The target is a DUF6970 domain-containing protein from Hanamia caeni, possibly a single domain of it.

Target sequence: MSANASIGAPQSITRYSFHGKTVYYLKSACCDKYNIVYDSACNLLGFPDGGFTGKGDGKMVDFHREATDGKIVWKKE

Starting antibody Fv, with heavy (HC) and light (LC) chains each numbered sequentially: VH: QVQLQQSGPELVKPGASVKISCKASGYTSTYYIMSWVKQRPGEGPEWIGRILSYNGDTSSTGKFKDKATLTADKSSNTAYIHLSSLTSEDSAVYFCAREDLLTNDDYWGQGTTLTVSS VL: DIQMTQSPASLSASVGEAVTITCRLSENLDNNIAWYQQKQGKSPQLLVYRASNLFEGVPSRFSGSGSGTQFSLKINSLQPEDFGTYYCQHDYGNIFTFGGGTKLEIK

Predicted complex (target, then binder):
């Protein structure tokens, strides 16, 4: 799933369809941290939201508008 | 503790090019945003642009799109700004600012003074 | 283009006083206003992000507020280390713009 799990467990992982691919959205457990999107091969695709502006890294601003078929596949208790 | 060290001051002639480096030391991730800011004497800061370390994507204002080229080398934890076709209006202090995408830490370099003089 | 008007341009105050610095946008866009402090010869340092969120480690005497086109930074109980120049910054379309600055001098 995520190659970077050493940063700490996310709050949740949601699977989406995005630009014809299955992707995984990792929502951070705390604060104004960046949220991460990975593909199914665990390649980091970008940071659609979170961070100081709430707009992520600025290169995935269309993620929430265009991602479909969201399903939570893991959730922290 | 993370520290950002920028390359030393530059004195160059009009028409030349320069490359300013910004190297992170200490424990850091390789996932960051590096921004560059220009500040002329007596003026406020002016944002140039930024680069995403993990994919090389950049954003910049139209003013700097043909003036500045941003690159990052993940293996050396160093980012660069290349300024071309220099004029006296490019004389300024240039700052790098690093935002870590995994920890939300925010660090600034000490600044690099560029003087363009005939 | 987003125009940012920062006021006052300069300001003198005594230790222990409260001061307020204002940043006005030409358009009502969003609340992505940050505030920075810059001491002479140093880089800018983040104080507040998204209008009212205090950055980690910044003293609680700093606070940000506002919405729409007008935003403020307040410093309660001014300390000697607070002198310097303060800048607002707005993020729109991943293009960042700084205000003109407010120079704060301690009497």
């Amino acid at each position: 799933m995520s190659a970077n799990a050493s940063i700490g467990a996310p709050q949740s992982i949601t699977r989406y369809s995005f630009h014809g691919k299955t992707v995984y959205y990792l929502k951070s457990a705390c604060c104004d941290k960046y949220n991460i999107v990975y593909d199914s091969a665990c390649n980091l695709l970008g940071f659609p939201d979170g961070g100081f502006t709430g707009k992520g890294d600025g290169k995935m601003v269309d993620f929430h508008r265009e991602a479909t078929d969201g399903k939570i596949v893991w959730k922290k208790e | 503790q993370v520290q950002l060290q920028q390359s030393g001051p530059e004195l160059v002639k009009p028409g030349a090019s320069v490359k300013i480096s910004c190297k992170a030391s200490g424990y850091t991730s390789t996932y960051y945003i590096m921004s560059w800011v220009k500040q002329r004497p007596g003026e406020g800061p002016e944002w140039i642009g930024r680069i995403l370390s993990y994919n090389g994507d950049t954003s910049s204002t139209g003013k700097f799109k043909d003036k500045a080229t941003l690159t990052a080398d993940k293996s050396s934890n160093t980012a660069y700004i290349h300024l071309s076709s220099l004029t006296s209006e490019d004389s300024a202090v240039y700052f790098c600012a690093r935002e870590d995408l995994l920890t939300n830490d925010d660090y600034w370099g000490q600044g690099t003074t560029l003087t363009v003089s005939s | 283009d987003i125009q940012m008007t920062q006021s006052p341009a300069s300001l003198s105050a005594s230790v222990g006083e409260a001061v307020t610095i204002t940043c006005r946008l030409s358009e009502n866009l969003d609340n992505n206003i940050a505030w920075y402090q810059q001491k002479q010869g140093k880089s800018p340092q983040l104080l507040v992000y998204r209008a009212s969120n205090l950055f980690e480690g910044v003293p609680s005497r700093f606070s940000g507020s506002g919405s729409g086109t007008q935003f403020s930074l307040k410093i309660n109980s001014l300390q000697p280390e607070d002198f310097g120049t303060y800048y607002c910054q707005h993020d729109y379309g991943n293009i960042f713009t700084f205000g003109g600055g407010t120079k704060l001098e301690i009497k």

The structures here are computed rather than measured, so read every effect on binding as a prediction.

Round 1. Will the target be bound less tightly after HC Leu52→Arg?

Result: Yes, predicted binding is weaker, so the starting design remains the reference. In CDR-H2, the leucine rests against target Asp57 and Lys59. Arginine hydrogen-bonds to the backbone of that aspartate, but HC Arg50 loses its own bond there. The swap also puts positive charge beside target Lys59, which probably adds to the cost.

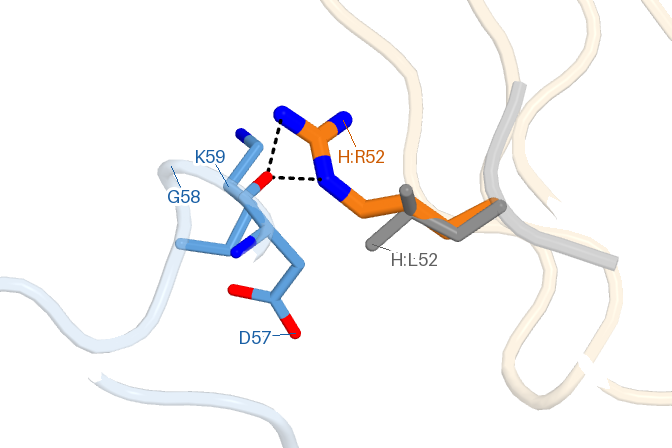
HC Leu52→Arg near target Asp57 and Lys59, with the old side chain gray, the new one orange and target residues blue. In every panel, a dashed line is a polar contact in that particular model; some don't hold up in repeat predictions, and the text doesn't count them.

Round 2. Does predicted binding survive LC Asn32→Lys intact?

Result: Yes, it is about the same, and the reference stands. This CDR-L1 position trades contact with target Thr53 for contact with target Lys55, apparently an even exchange.

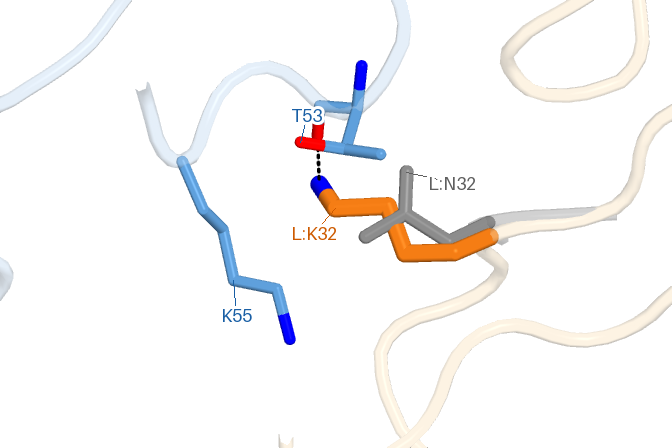
LC Asn32→Lys beside target Thr53 and Lys55.

Round 3. Does HC Tyr54→Arg help or hurt?

Result: It hurts predicted binding and is dropped. The CDR-H2 tyrosine lays its ring against target Leu44, Gly46 and Phe47 and hydrogen-bonds to target Asp57. Arginine only grazes the leucine. A flexible, charged chain seems a poor substitute for a ring that offers both nonpolar surface and a hydroxyl.

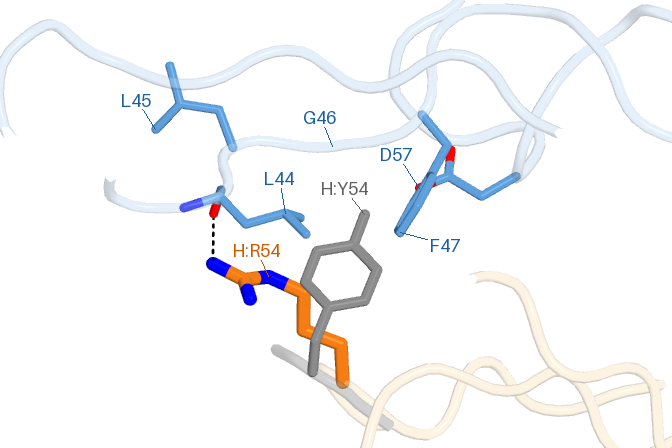
HC Tyr54→Arg with target Leu44, Gly46, Phe47 and Asp57.

Round 4. Will the target be bound less tightly after LC Asn32→Ile?

Result: No, more tightly in the model, and this becomes the reference. Isoleucine touches both target Thr53 and Lys55, whereas asparagine and lysine each reach only one. Its branched hydrocarbon probably suits the threonine's methyl group and the lysine's nonpolar stem. The gain comes even though LC Arg50 loses a hydrogen bond to the backbone of target Gly51.

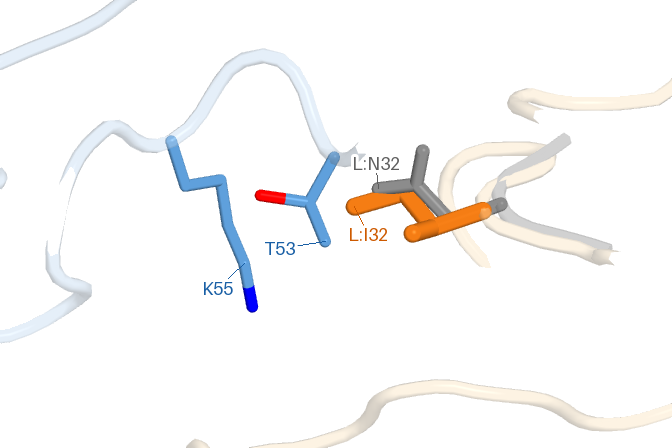
LC Asn32→Ile beside target Thr53 and Lys55.

Round 5. Does predicted binding survive LC Tyr49→Phe intact?

Result: Yes, essentially unchanged, so the reference keeps its tyrosine. The framework ring still lies against target Asp32 and Phe52 but no longer hydrogen-bonds to the aspartate. Elsewhere, HC Leu102 loses touch with target Ile7. The hydroxyl appears dispensable.

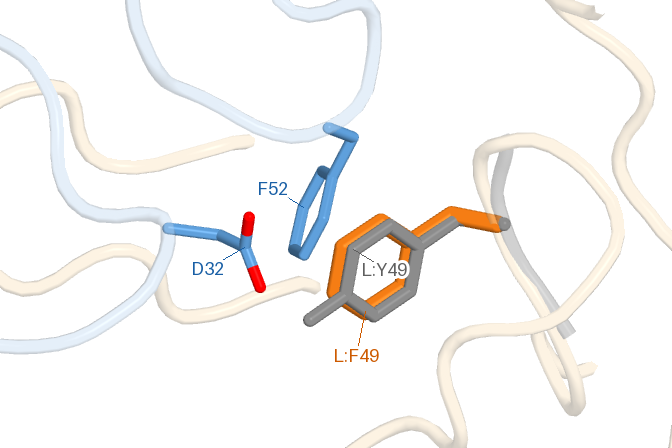
LC Tyr49→Phe with target Asp32 and Phe52.

Round 6. Does LC Arg50→Phe help or hurt?

Result: It hurts in the model and is not kept. The CDR-L2 arginine forms a salt bridge with target Asp32, hydrogen-bonds to the backbone of target Phe52, and leans on that residue and target Thr53. Phenylalanine retains only the threonine contact. LC Asn53 gains a hydrogen bond to the aspartate, which seemingly cannot replace the lost polar interactions.

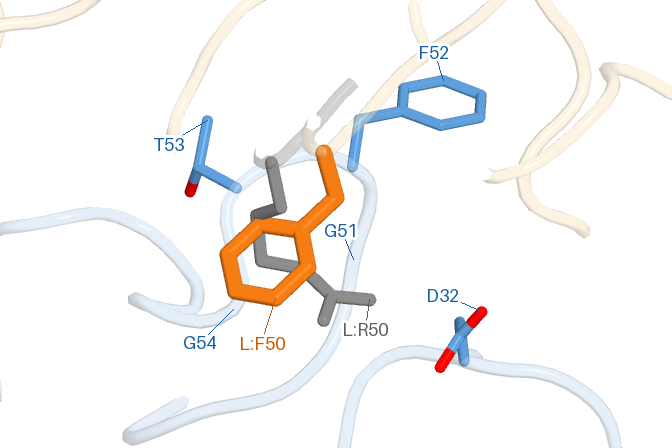
LC Arg50→Phe with target Asp32, Phe52 and Thr53.

Round 7. Will the target be bound less tightly after HC Ile33→Ala and LC Arg50→Gln?

Result: Yes, weaker binding is predicted, and the reference stays. Alanine gives up faint CDR-H1 contacts with target Tyr34 and Asp57. Glutamine hydrogen-bonds to the backbone of target Gly51 and Phe52 but cannot form the salt bridge. HC Ser59 and LC Asn94 also lose hydrogen bonds to the target. The swaps cannot be separated, though both replacements of LC Arg50 point to its charge mattering.

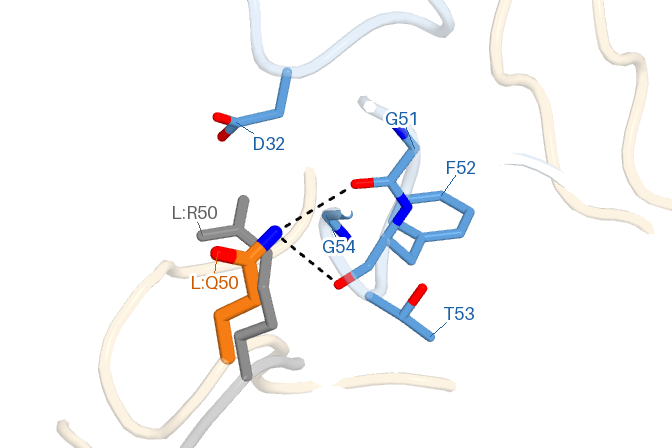
LC Arg50→Gln with target Asp32, Gly51, Phe52 and Thr53.

Round 8. Does predicted binding survive HC Tyr31→Trp, HC Leu52→Asp, HC Leu101→Met and LC Tyr49→Phe intact?

Result: No, it weakens sharply, and all are discarded. In the reference, HC Tyr31 (CDR-H1) touches target Leu44 and Phe47, and HC Leu101 (CDR-H3) touches target Tyr34 and Phe47. The variant cannot be placed reliably on the target, so its contacts offer no explanation. The LC swap was harmless alone, which casts suspicion on the HC swaps or the combination.

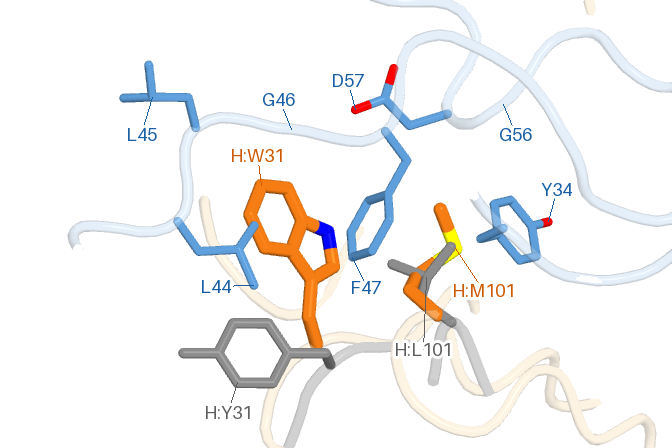
HC Tyr31→Trp and HC Leu101→Met near target Tyr34, Leu44 and Phe47.

Round 9. Do HC Asp100→Trp and HC Leu101→Ile help or hurt?

Result: They hurt predicted binding badly, and the reference holds. In CDR-H3, tryptophan merely brushes target Tyr34, as aspartate did, and isoleucine keeps the leucine's partners. Neighboring HC Leu102 loses target Phe47. Added bulk or branching may disturb the loop, but the contacts do not explain so large a drop.

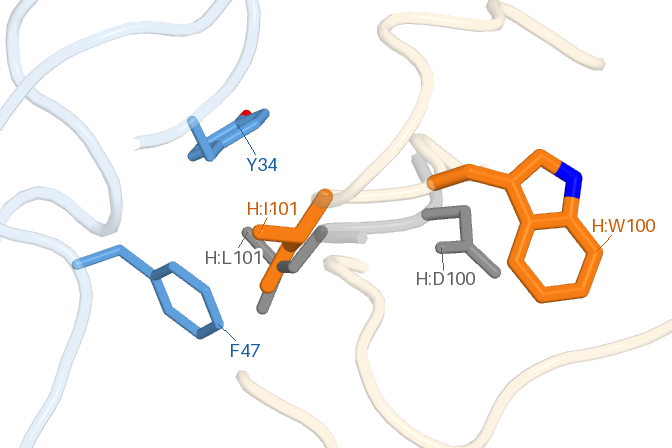
HC Asp100→Trp and HC Leu101→Ile with target Tyr34 and Phe47.

Round 10. Will the target be bound less tightly after HC Leu102→Ile?

Result: No, about equally tightly in the model, so the reference is unchanged. This CDR-H3 position keeps target Phe47 and lets go of target Ile7. Either nonpolar isomer seems adequate.

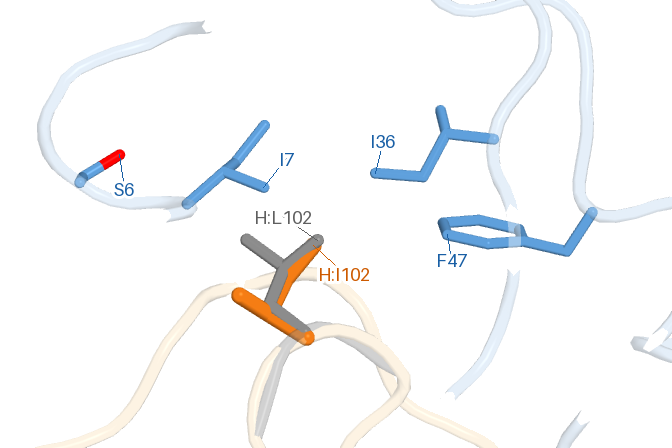
HC Leu102→Ile near target Ile7 and Phe47.

Round 11. Does predicted binding survive HC Tyr31→Phe, HC Leu102→Ile and HC Asp106→Phe intact?

Result: Yes, and it improves, so all three enter the reference. HC Phe31 keeps target Leu44 but loses Phe47, while HC Ile102 this time reaches both target Ile7 and Phe47. In CDR-H3, HC Phe106 replaces a charged group with an aromatic ring against target Phe52. That better match is a plausible source of the gain, but it is not tested alone.

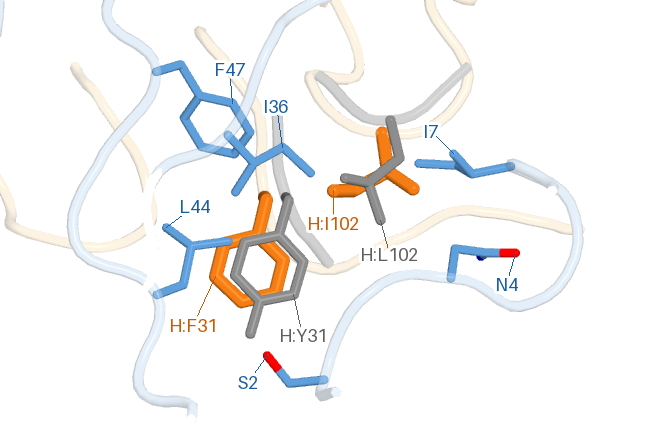
HC Tyr31→Phe and HC Leu102→Ile with target Ile7, Leu44 and Phe47.

Round 12. Do HC Tyr27→Thr, HC Tyr54→Ile, HC Asp57→Glu and HC Phe106→Gly help or hurt?

Result: They hurt predicted binding severely, and none is kept. HC Thr27 in CDR-H1 loses target Ser6, and HC Gly106 loses target Phe52. HC Ile54 holds only target Phe47, without the tyrosine's hydrogen bond. HC Glu57 in CDR-H2 still touches target Lys59. Stripping away aromatic rings probably does the damage, though no single swap can be blamed.

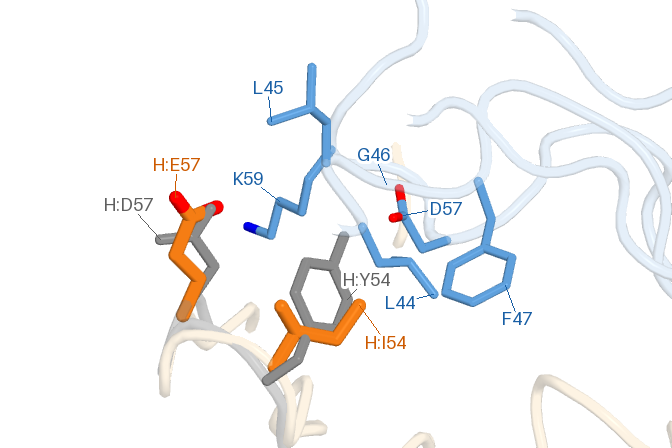
HC Tyr54→Ile and HC Asp57→Glu with target Leu44, Phe47, Asp57 and Lys59.

Round 13. Will the target be bound less tightly after HC Asn104→Met and LC Ile33→Val?

Result: No, tighter binding is predicted, and the pair joins the reference. The CDR-H3 asparagine hydrogen-bonds to the backbone of target Asp32 and touches target Lys33 and Tyr34. Methionine gives up the bond but fits against all of these, plus target Gly51 and Phe52. Its flexible, nonpolar chain is the likelier contributor, although LC position 33 in CDR-L1, which has no lasting target contact either way, could act indirectly.

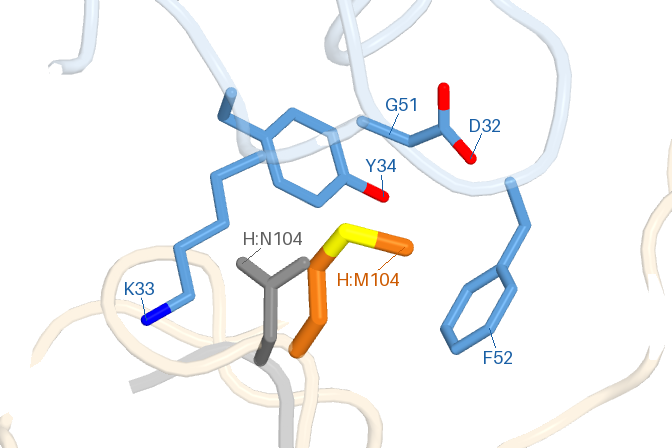
HC Asn104→Met among target Asp32, Lys33, Tyr34, Gly51 and Phe52.

Round 14. Does predicted binding survive HC Leu52→Ile intact?

Result: Yes, with no clear change, so the reference keeps leucine. Isoleucine meets the same target residues, Asp57 and Lys59. Given the earlier arginine and aspartate variants, this spot seems to prefer an uncharged side chain.

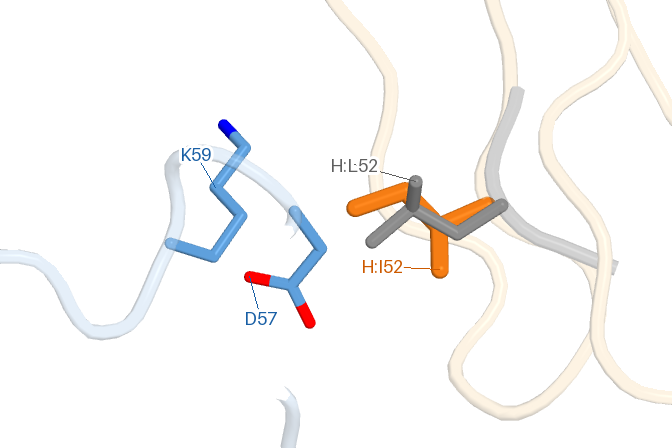
HC Leu52→Ile beside target Asp57 and Lys59.

Round 15. Do HC Phe31→Leu, HC Thr58→Arg, LC Gly93→Asn and LC Phe96→Asn help or hurt?

Result: They help in the model, and all pass into the reference. HC Leu31 keeps target Leu44 but not Phe47, which the phenylalanine does reach in the preceding reference. HC Arg58 in CDR-H2 loses a backbone hydrogen bond to target Lys59. In CDR-L3, LC Asn93 makes no stable contact and LC Asn96 gives up target Thr53. LC Arg50 regains its bond to the backbone of target Gly51, but the contacts, mostly losses, do not explain the improvement.

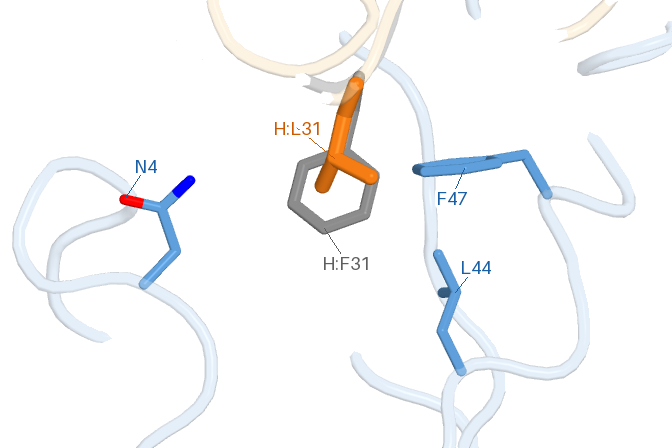
HC Phe31→Leu with target Asn4, Leu44 and Phe47.

This is the best design overall, with a confidently modelled interface and far better predicted binding than the start.

Final sequence: VH: QVQLQQSGPELVKPGASVKISCKASGYTSTLYIMSWVKQRPGEGPEWIGRILSYNGDRSSTGKFKDKATLTADKSSNTAYIHLSSLTSEDSAVYFCAREDLITMDFYWGQGTTLTVSS VL: DIQMTQSPASLSASVGEAVTITCRLSENLDNIVAWYQQKQGKSPQLLVYRASNLFEGVPSRFSGSGSGTQFSLKINSLQPEDFGTYYCQHDYNNINTFGGGTKLEIK

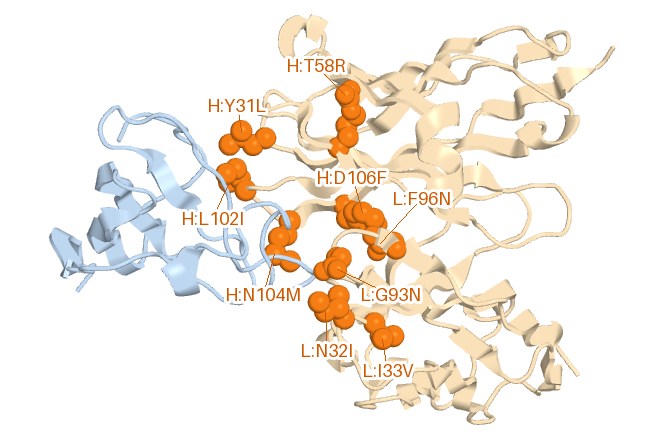
The final complex, with the target pale blue, the binder pale orange and side chains that differ from the start shown as orange spheres.

The predictions favor nonpolar cover for this target's exposed rings, held in place by polar anchors. Around target Phe52, they favor methionine at HC 104 and phenylalanine at HC 106, both gained alongside other swaps, plus an aromatic ring at LC 49. Target Thr53 and Lys55 suit a branched nonpolar residue at LC 32. Target Ile7, Tyr34, Leu44 and Phe47 are served by leucine at HC 31 and 101 and by leucine or isoleucine at HC 102.

The best-supported anchors are LC Arg50, paired with target Asp32, and HC Tyr54, which covers target Leu44 and Phe47 while bonding to target Asp57. The bond from HC Glu99 to target Tyr34 and the salt bridge from LC Asp30 to target Lys55 are present in both the starting and final designs but go untested.

The models argue against charge at HC 52, losing the charge at LC 50, and replacing the ring at HC 54. Changes at HC 100 and 101 also deserve caution, although they are only tried in combination.